User: The target is the flagellar biosynthesis protein FlgC from Bradyrhizobium.

Target sequence: MSIFSIATSGLSAASLRANAAASNIANVRTTGPLPTSSGSSTSGSGGSSSTSSTYPAAYVPLRVDQVSQSSGSAPGGTVATLSTVSPSYTAQSDPSAPFANQDGLVAAPNVDLADQFVQLATAKYSFMANAKVIQA

Starting minibinder: DMEKFLKRLKKMEKLMEEIFETTVEIIKYQLKLDEEGPKEENLKKAEKYKEMLENLLKEFKKKEKAQ

Backbone model:
């Protein structure tokens, strides 16, 4: 087991966490149409309006799941994988949005900026620490 | 080879710093939008820093996967 191998594994995990947190922060205001329920669609049942699904869905926030390494030849590292946050959105009032529903609501990403900033800071420091080990 | 890897790592460190600094600005302007309302200046700044961060993330991912 080499410290270089451990540091490289940590670099990848920190990189993934930083990417997820930064992406969530960048997209905190990336709203979209609320998912249409089967009974409340205003244009889903063959309407001739301009709502032909041209609006992208709201940003789906990312989370990182950390799993103990169980690979047979190099145990002791950490594997980080991406998954999505659930629930991924909250209803937010924005009647000026072209994709707002009849109540003036849009889907806003379920992102807590303070939490994501802390996660980004932690990931940055972890990345830098592992990078210093590799460069030593 | 090792020299290329270390140069790439150094660039990734710089990008990580820039990403962090840009997120600070994004949060700052989100707070201003919450306090002052949707002033045009604050909206433009928030959008500018979002675009900057998206570009930095692209570059970071590119360096991460570079061969």
């Amino acid at each position: 087991m080499s410290i270089f191998s451990i540091a490289t594994s940590g670099l990848s995990a920190a990189s993934l966490r930083a990417n997820a947190a930064a992406s969530n922060i960048a997209n905190v205001r990336t709203t979209g149409p609320l998912p249409t329920s089967s009974g409340s669609s205003t244009s889903g049942s063959g309407g001739s309006s301009s709502t032909s699904s041209t609006y992208p869905a709201a940003y789906v926030p990312l989370r990182v799941d950390q799993v103990s390494q169980s690979s047979g030849s190099a145990p002791g590292g950490t594997v980080a994988t991406l998954s999505t946050v659930s629930p991924s959105y909250t209803a937010q009032s924005d009647p000026s949005a072209p994709f707002a529903n009849q109540d003036g609501l849009v889907a806003a990403p379920n992102v807590d900026l303070a939490d994501q900033f802390v996660q980004l800071a932690t990931a940055k420091y972890s990345f830098m620490a592992n990078a210093k080990v590799i460069q030593a | 080879d090792m020299e290329k890897f270390l140069k790439r790592l150094k660039k990734m460190e710089k990008l990580m710093e820039e990403i962090f600094e840009t997120t600070v600005e994004i949060i700052k302007y989100q707070l201003k939008l919450d306090e002052e309302g949707p002033k045009e200046e604050n909206l433009k700044k928030a959008e500018k820093y979002k675009e900057m961060l998206e570009n930095l993330l692209k570059e970071f991912k590119k360096k991460e996967k570079a061969q």

All structures and binding effects here are computed, not measured, and may be mistaken.

The first step is Lys10Leu/Lys50Leu. What happens?

Advisor: Binder Lys10 grazes target Gln135, and binder Lys50 rests against target Ala26. Predicted binding is greatly reduced, so the starting sequence remains the working design. The leucines keep those contacts, but binder Gln30 loses target Val28. These sites may prefer polar side chains.

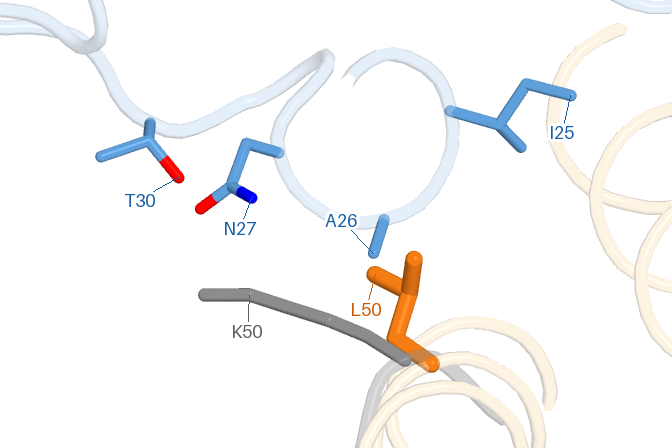
Lys50Leu near target Ala26 and Thr30, with the old side chain gray, the new one orange and target residues blue. In every panel, a dashed line is a polar contact in that particular model; only those that persist from model to model count as bonds in the text.

User: What about Met12His/Glu17Met?

Advisor: Binder Met12 touches target Phe127, while binder Glu17 meets target Met128 and forms a salt bridge with target Lys124. The pair scores below the working design. Both replacements keep their neighbors, but methionine cannot pair with lysine's charge, a plausible cost.

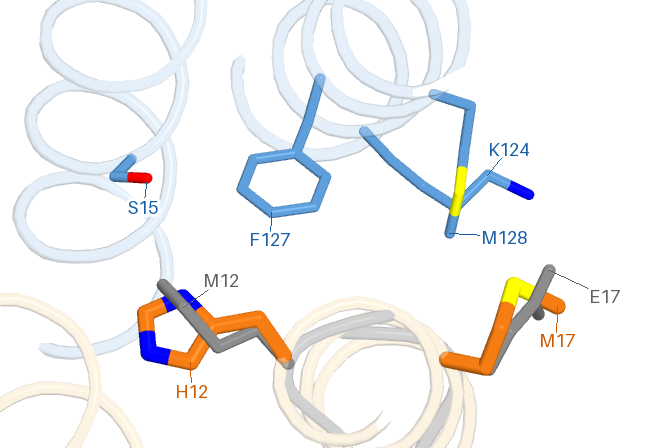
Met12His/Glu17Met beside target Lys124, Phe127 and Met128.

User: And Glu13Tyr/Ile27Met/Leu57Val?

Advisor: Binder Glu13 touches target Met128 and Ala131 and hydrogen-bonds to target Gln135. Binder Ile27 meets target Phe117, and binder Leu57 meets target Asn19 and Ala22. The predicted effect is strongly negative. Methionine keeps its partner, but tyrosine shifts toward target Lys124 and Phe127, losing the hydrogen bond, and valine misses Asn19. The ring may crowd binder Met16, which also loses contacts.

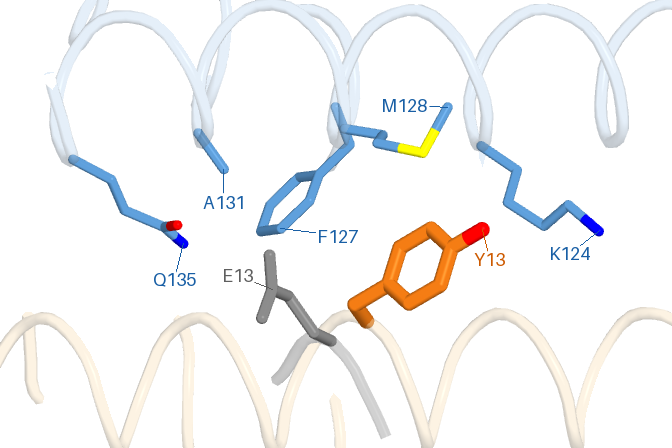
Glu13Tyr among target Lys124, Phe127, Met128 and Gln135.

User: How does Lys10Arg/Phe20Arg/Lys50His fare?

Advisor: The lysines lie by target Gln135 and Ala26, and binder Phe20 nestles among target Phe117, Leu120, Ala121 and Lys124. This step is expected to hurt badly. Binder Arg10 still grazes Gln135 and histidine hydrogen-bonds to Ala26's backbone, but binder Arg20 retains only Phe117. A positive charge probably suits this greasy patch beside a lysine poorly.

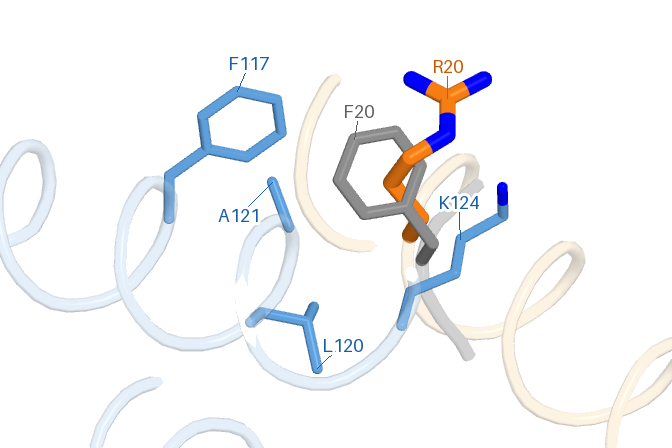
Phe20Arg against target Phe117, Leu120, Ala121 and Lys124.

User: What does Phe20Thr/Ala46Ile/Glu54Ser do?

Advisor: Binder Phe20 covers that patch, binder Ala46 has no stable partner, and binder Glu54 skims target Asn27. Predicted binding is reduced. Isoleucine only brushes target Arg29, and serine has no lasting contact. Threonine loses target Leu120 and Ala121, suggesting it is too small.

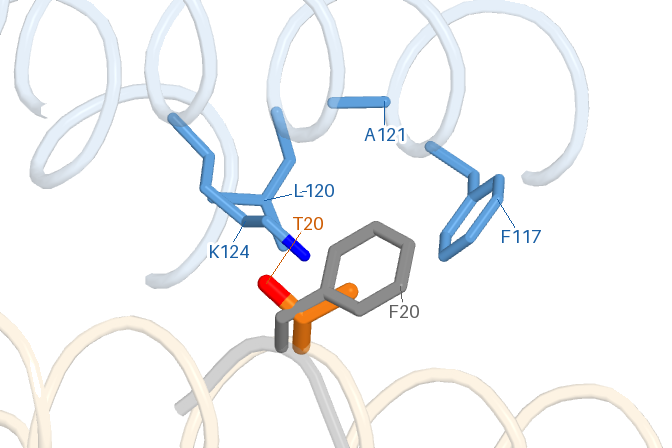
Phe20Thr facing target Phe117, Leu120, Ala121 and Lys124.

User: How about Met16Asp/Ile27Met/Phe60Ser?

Advisor: Binder Met16 lies among target Ala18, Lys124, Phe127 and Met128. Binder Ile27 meets target Phe117, and binder Phe60 meets target Ser15 and Phe127. The combination is expected to reduce affinity. Position 27 keeps its partner, but aspartate hardly reaches the target. Serine hydrogen-bonds to target Ser15 and Asn19, apparently too little to replace the lost nonpolar packing.

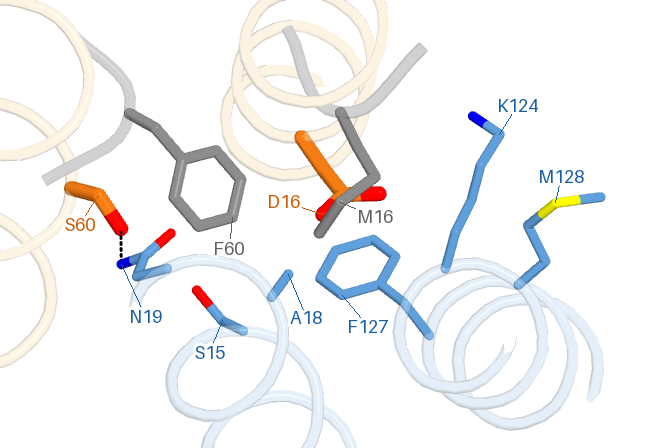
Met16Asp/Phe60Ser near target Ser15, Ala18, Asn19 and Phe127.

User: And Phe20Tyr/Leu33Ile/Asn42Tyr?

Advisor: Binder Phe20 covers the target's Phe117 patch, binder Leu33 touches target Arg29, and binder Asn42 has no regular partner. Predicted binding is improved, and this becomes the working design. Positions 20 and 33 keep their contacts, while 42 stays off the interface. Binder Tyr20 may help by preserving the ring while adding a polar tip, but the contacts do not explain the gain or single out a mutation.

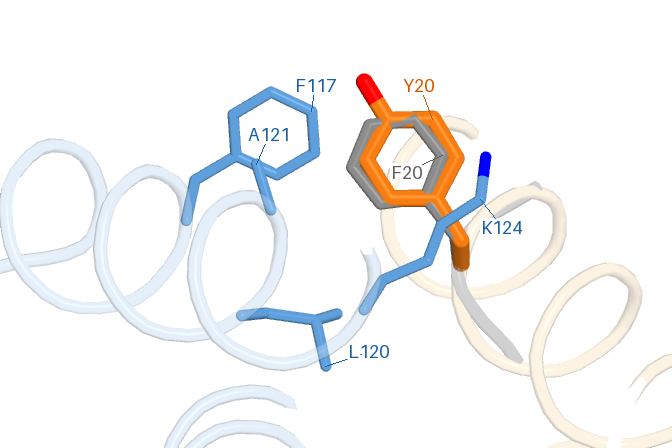
Phe20Tyr with target Phe117, Leu120, Ala121 and Lys124.

User: What happens with Leu9Ile/Glu13Lys/Met16Asn?

Advisor: Binder Leu9 touches target Leu11, Ala131, Ile134 and Gln135, while binder Glu13 and Met16 flank target Met128. This scores far below the working design. Isoleucine and lysine make only glancing contacts, and asparagine keeps just target Phe127. Looser packing along this stretch is the likely cause.

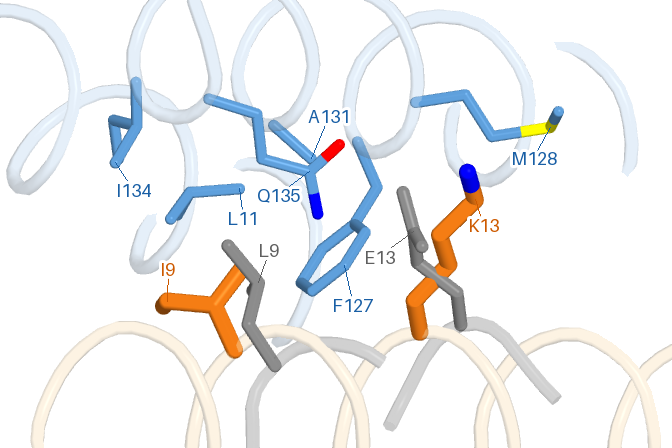
Leu9Ile/Glu13Lys near target Leu11, Met128, Ala131 and Gln135.

User: What about Lys10Ala/Met12Val/Leu57Met?

Advisor: In the working design, Lys10 hydrogen-bonds to target Gln135, Met12 meets target Phe127, and Leu57 meets target Asn19 and Ala22. The predicted effect is negative. Valine keeps Phe127, and the new methionine trades Asn19 for target Ser23. Binder positions 10 and 13 lose their hydrogen bonds to Gln135, which may contribute.

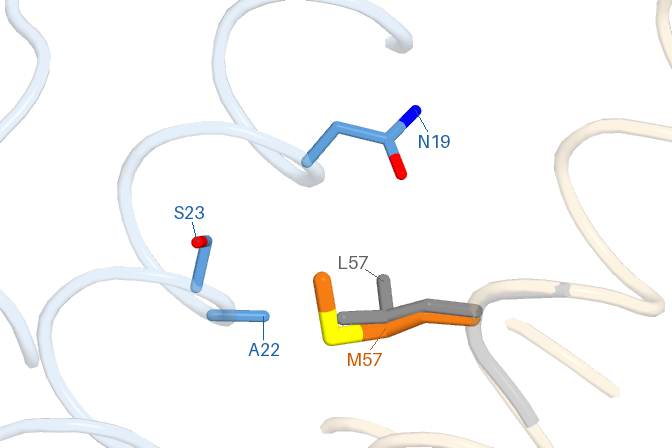
Leu57Met beside target Asn19, Ala22 and Ser23.

User: And Leu9Thr/Glu13Gln/Ile26Gln?

Advisor: Binder Leu9 and Glu13 sit around target Ala131, and binder Ile26 leans on target Ile25. These mutations are expected to hurt. Binder Gln13 keeps the bond to target Gln135, and binder Gln26 bonds to the backbone of target Ile25 and Ala26. Threonine holds only Ala131, so lost packing may outweigh the new hydrogen bonds.

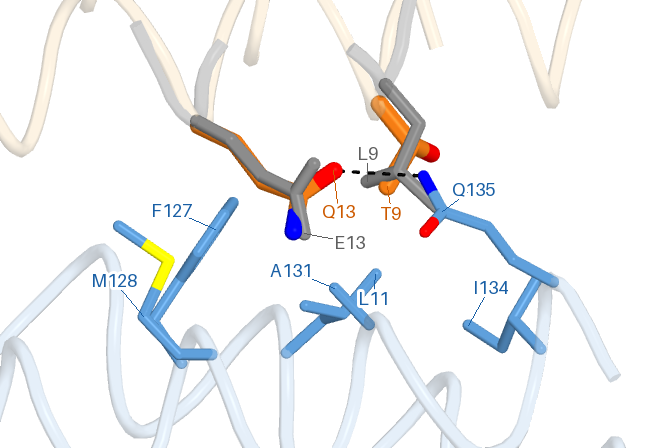
Leu9Thr/Glu13Gln among target Leu11, Ala131, Ile134 and Gln135.

User: How does Tyr20Phe/Gln30Tyr compare?

Advisor: Binder Tyr20 covers the target's Phe117 patch, and binder Gln30 touches target Arg29 and Leu113. The pair scores below the working design. Phenylalanine keeps the whole patch, while binder Tyr30 trades Leu113 for target Val28. Either that shift or the missing hydroxyl at 20 could be responsible.

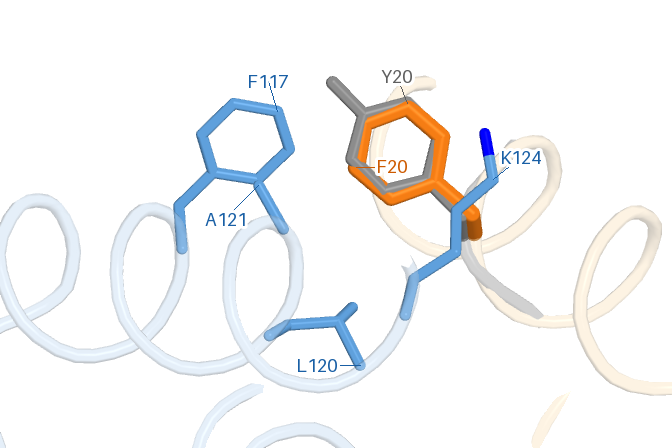
Tyr20Phe against target Phe117, Leu120, Ala121 and Lys124.

User: What of Tyr20His/Gln30Leu/Ile33Glu?

Advisor: Binder Tyr20 and Gln30 have those same partners, and binder Ile33 touches target Arg29. Predicted binding is sharply reduced. The binder cannot be placed reliably on the target, so there are no contacts to explain why.

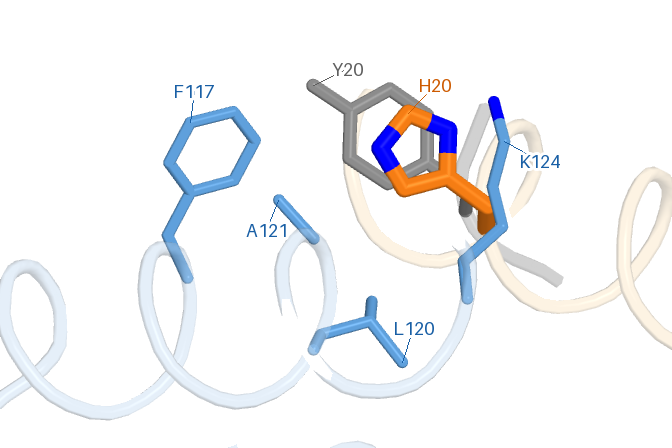
Tyr20His with target Phe117, Leu120, Ala121 and Lys124.

User: And Glu13Asp/Tyr20Asn?

Advisor: Binder Glu13 reaches target Met128, Ala131 and Gln135, and binder Tyr20 spans target Phe117 to Lys124. The step is expected to reduce affinity. Aspartate loses the Gln135 hydrogen bond, and asparagine retains only Phe117. Both seem too short for their sites.

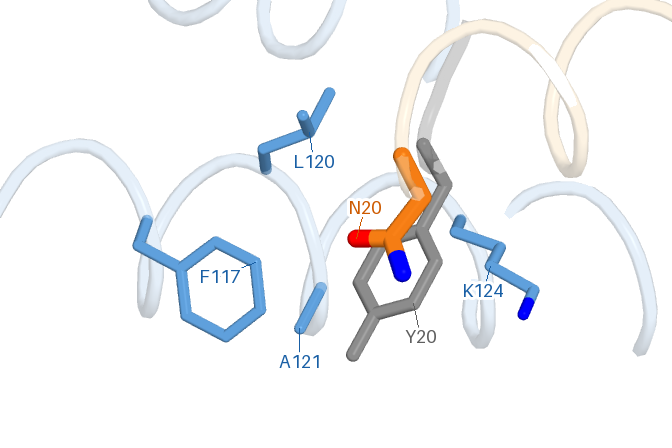
Tyr20Asn facing target Phe117, Leu120, Ala121 and Lys124.

User: What does Glu17Gln/Ile19Met do?

Advisor: Binder Glu17 pairs with target Lys124, and binder Ile19 brushes target Ala22 and Leu120. The predicted effect is negative. Methionine stays equally peripheral, while glutamine turns the salt bridge into a hydrogen bond, hinting that the charge matters. Binder Glu13 also loses its bond to target Gln135.

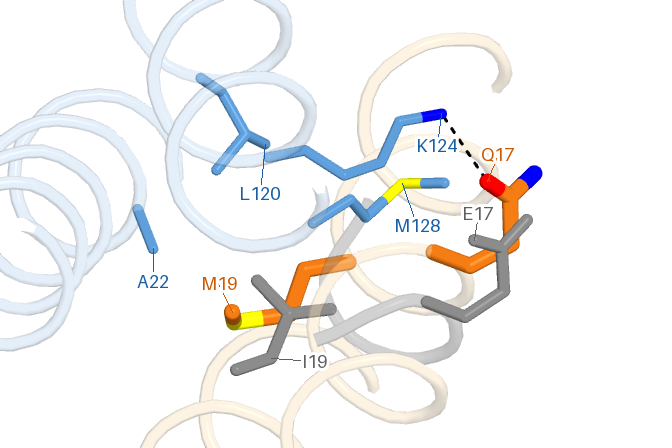
Glu17Gln/Ile19Met near target Ala22, Leu120 and Lys124.

User: How about Met12Phe/Val24Lys?

Advisor: Binder Met12 touches target Phe127, and binder Val24 touches target Phe117. Predicted binding is reduced. Both contacts persist, but binder Phe60 loses Phe127. The new ring may displace it, or lysine's charge may sit poorly against Phe117.

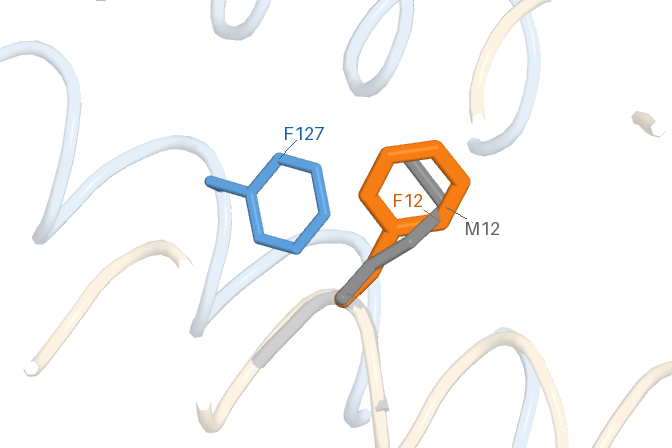
Met12Phe beside target Phe127.

User: What about Arg8Asn/Glu13Met?

Advisor: Binder Arg8 has no lasting contact, while binder Glu13 touches target Met128 and Ala131 and bonds to target Gln135. The pair is expected to enhance affinity and joins the working design. Asparagine stays off the interface, methionine keeps Met128 and Ala131 without the hydrogen bond, and binder Glu64 gains a bond to target Ser15. A flexible, uncharged chain plausibly suits those nonpolar neighbors, though neither mutation is tested alone.

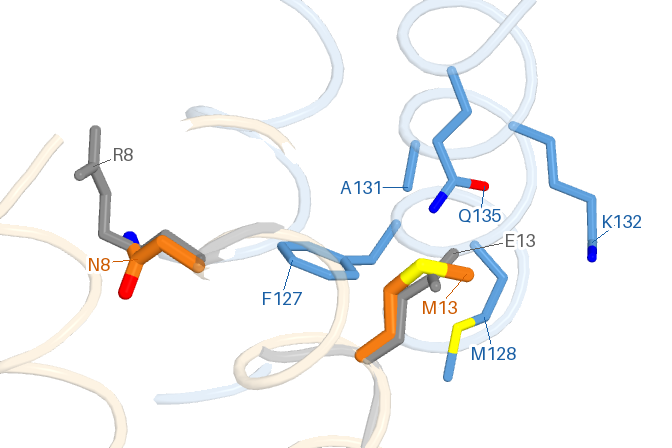
Arg8Asn/Glu13Met with target Met128, Ala131 and Gln135.

User: And Met12Gln/Leu57Arg?

Advisor: Binder Met12 meets target Phe127, and binder Leu57 meets target Asn19 and Ala22. This scores below the working design. Glutamine keeps Phe127, while arginine hydrogen-bonds to Asn19 and leaves Ala22 for target Ser23. Binder Ile26 and Leu53 lose contacts too, suggesting that nearby packing loosens.

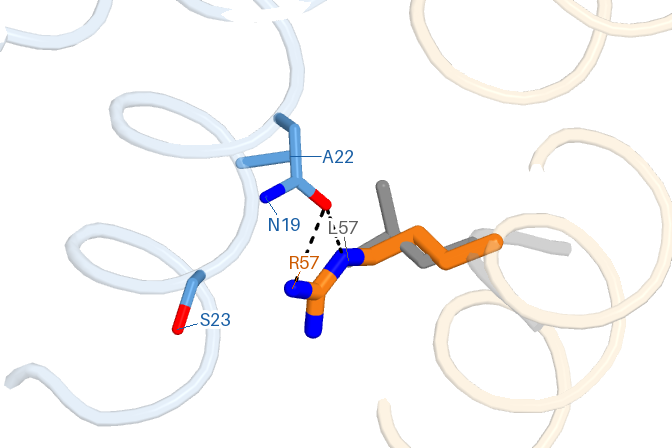
Leu57Arg near target Asn19, Ala22 and Ser23.

User: How does Tyr20Asp/Gln30Met fare?

Advisor: Binder Tyr20 covers the target's Phe117 patch, and binder Gln30 now touches target Val28, Arg29 and Leu113. The change is expected to hurt. Methionine keeps its neighbors, but aspartate holds only target Lys124. Their new salt bridge probably cannot replace the ring's broad coverage.

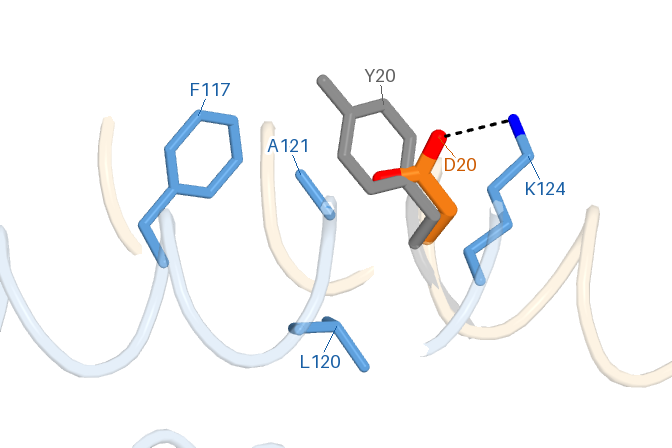
Tyr20Asp facing target Phe117, Leu120, Ala121 and Lys124.

User: What happens with Thr23Val/Met52Lys/Lys61Asn?

Advisor: Binder Thr23 sits among target Ala22, Ile25 and Leu120, while binder Met52 and Lys61 lack stable partners. Predicted binding is reduced. Valine loses Ala22, the new lysine stays off the interface, and asparagine hydrogen-bonds to target Asn19. These small shifts leave the cause unclear.

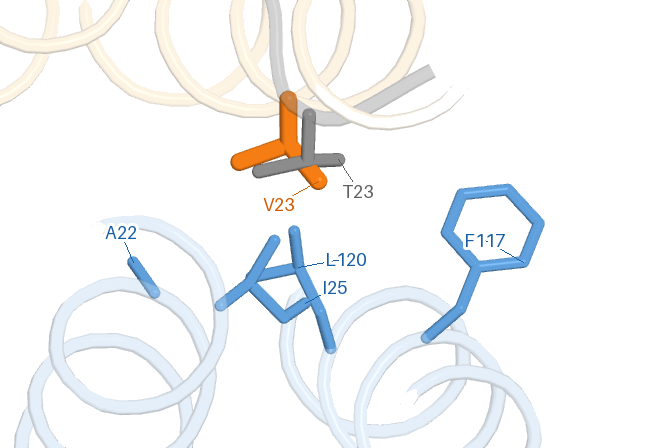
Thr23Val among target Ala22, Ile25 and Leu120.

User: Which design is best overall, and what does this target want?

Advisor: The best carries Arg8Asn/Glu13Met/Phe20Tyr/Leu33Ile/Asn42Tyr. It scores above the start and has a confidently predicted interface.

Final sequence: DMEKFLKNLKKMMKLMEEIYETTVEIIKYQLKIDEEGPKEEYLKKAEKYKEMLENLLKEFKKKEKAQ

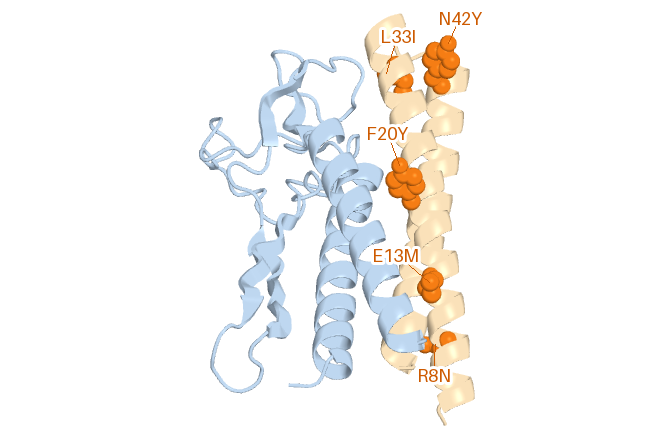
The final complex, with the target pale blue, the binder pale orange and side chains that differ from the start as orange spheres.

Because mutations always come in groups, preferences at single positions are inferences. The predictions favor a largely nonpolar stripe on the binder's first helix. Binder Leu9, Met12, Met13 and Met16 cover the surface around target Phe127, Met128 and Ala131. A large aromatic ring at binder position 20, tyrosine in the best design, spans target Phe117, Leu120, Ala121 and Lys124. Binder Thr23, Val24, Ile26 and Ile27 extend the stripe over target Ile25 and Phe117, and the second helix adds Leu57 against target Ala22 and Phe60 against target Phe127.

At the edges, the predictions favor keeping polar binder residues: Glu17 opposite target Lys124, Gln30 by target Arg29 and Leu113, and Lys50 by target Ala26. They disfavor small or charged residues at binder position 20, short polar ones at 9 and 16, and giving up nonpolar coverage to gain a hydrogen bond or salt bridge.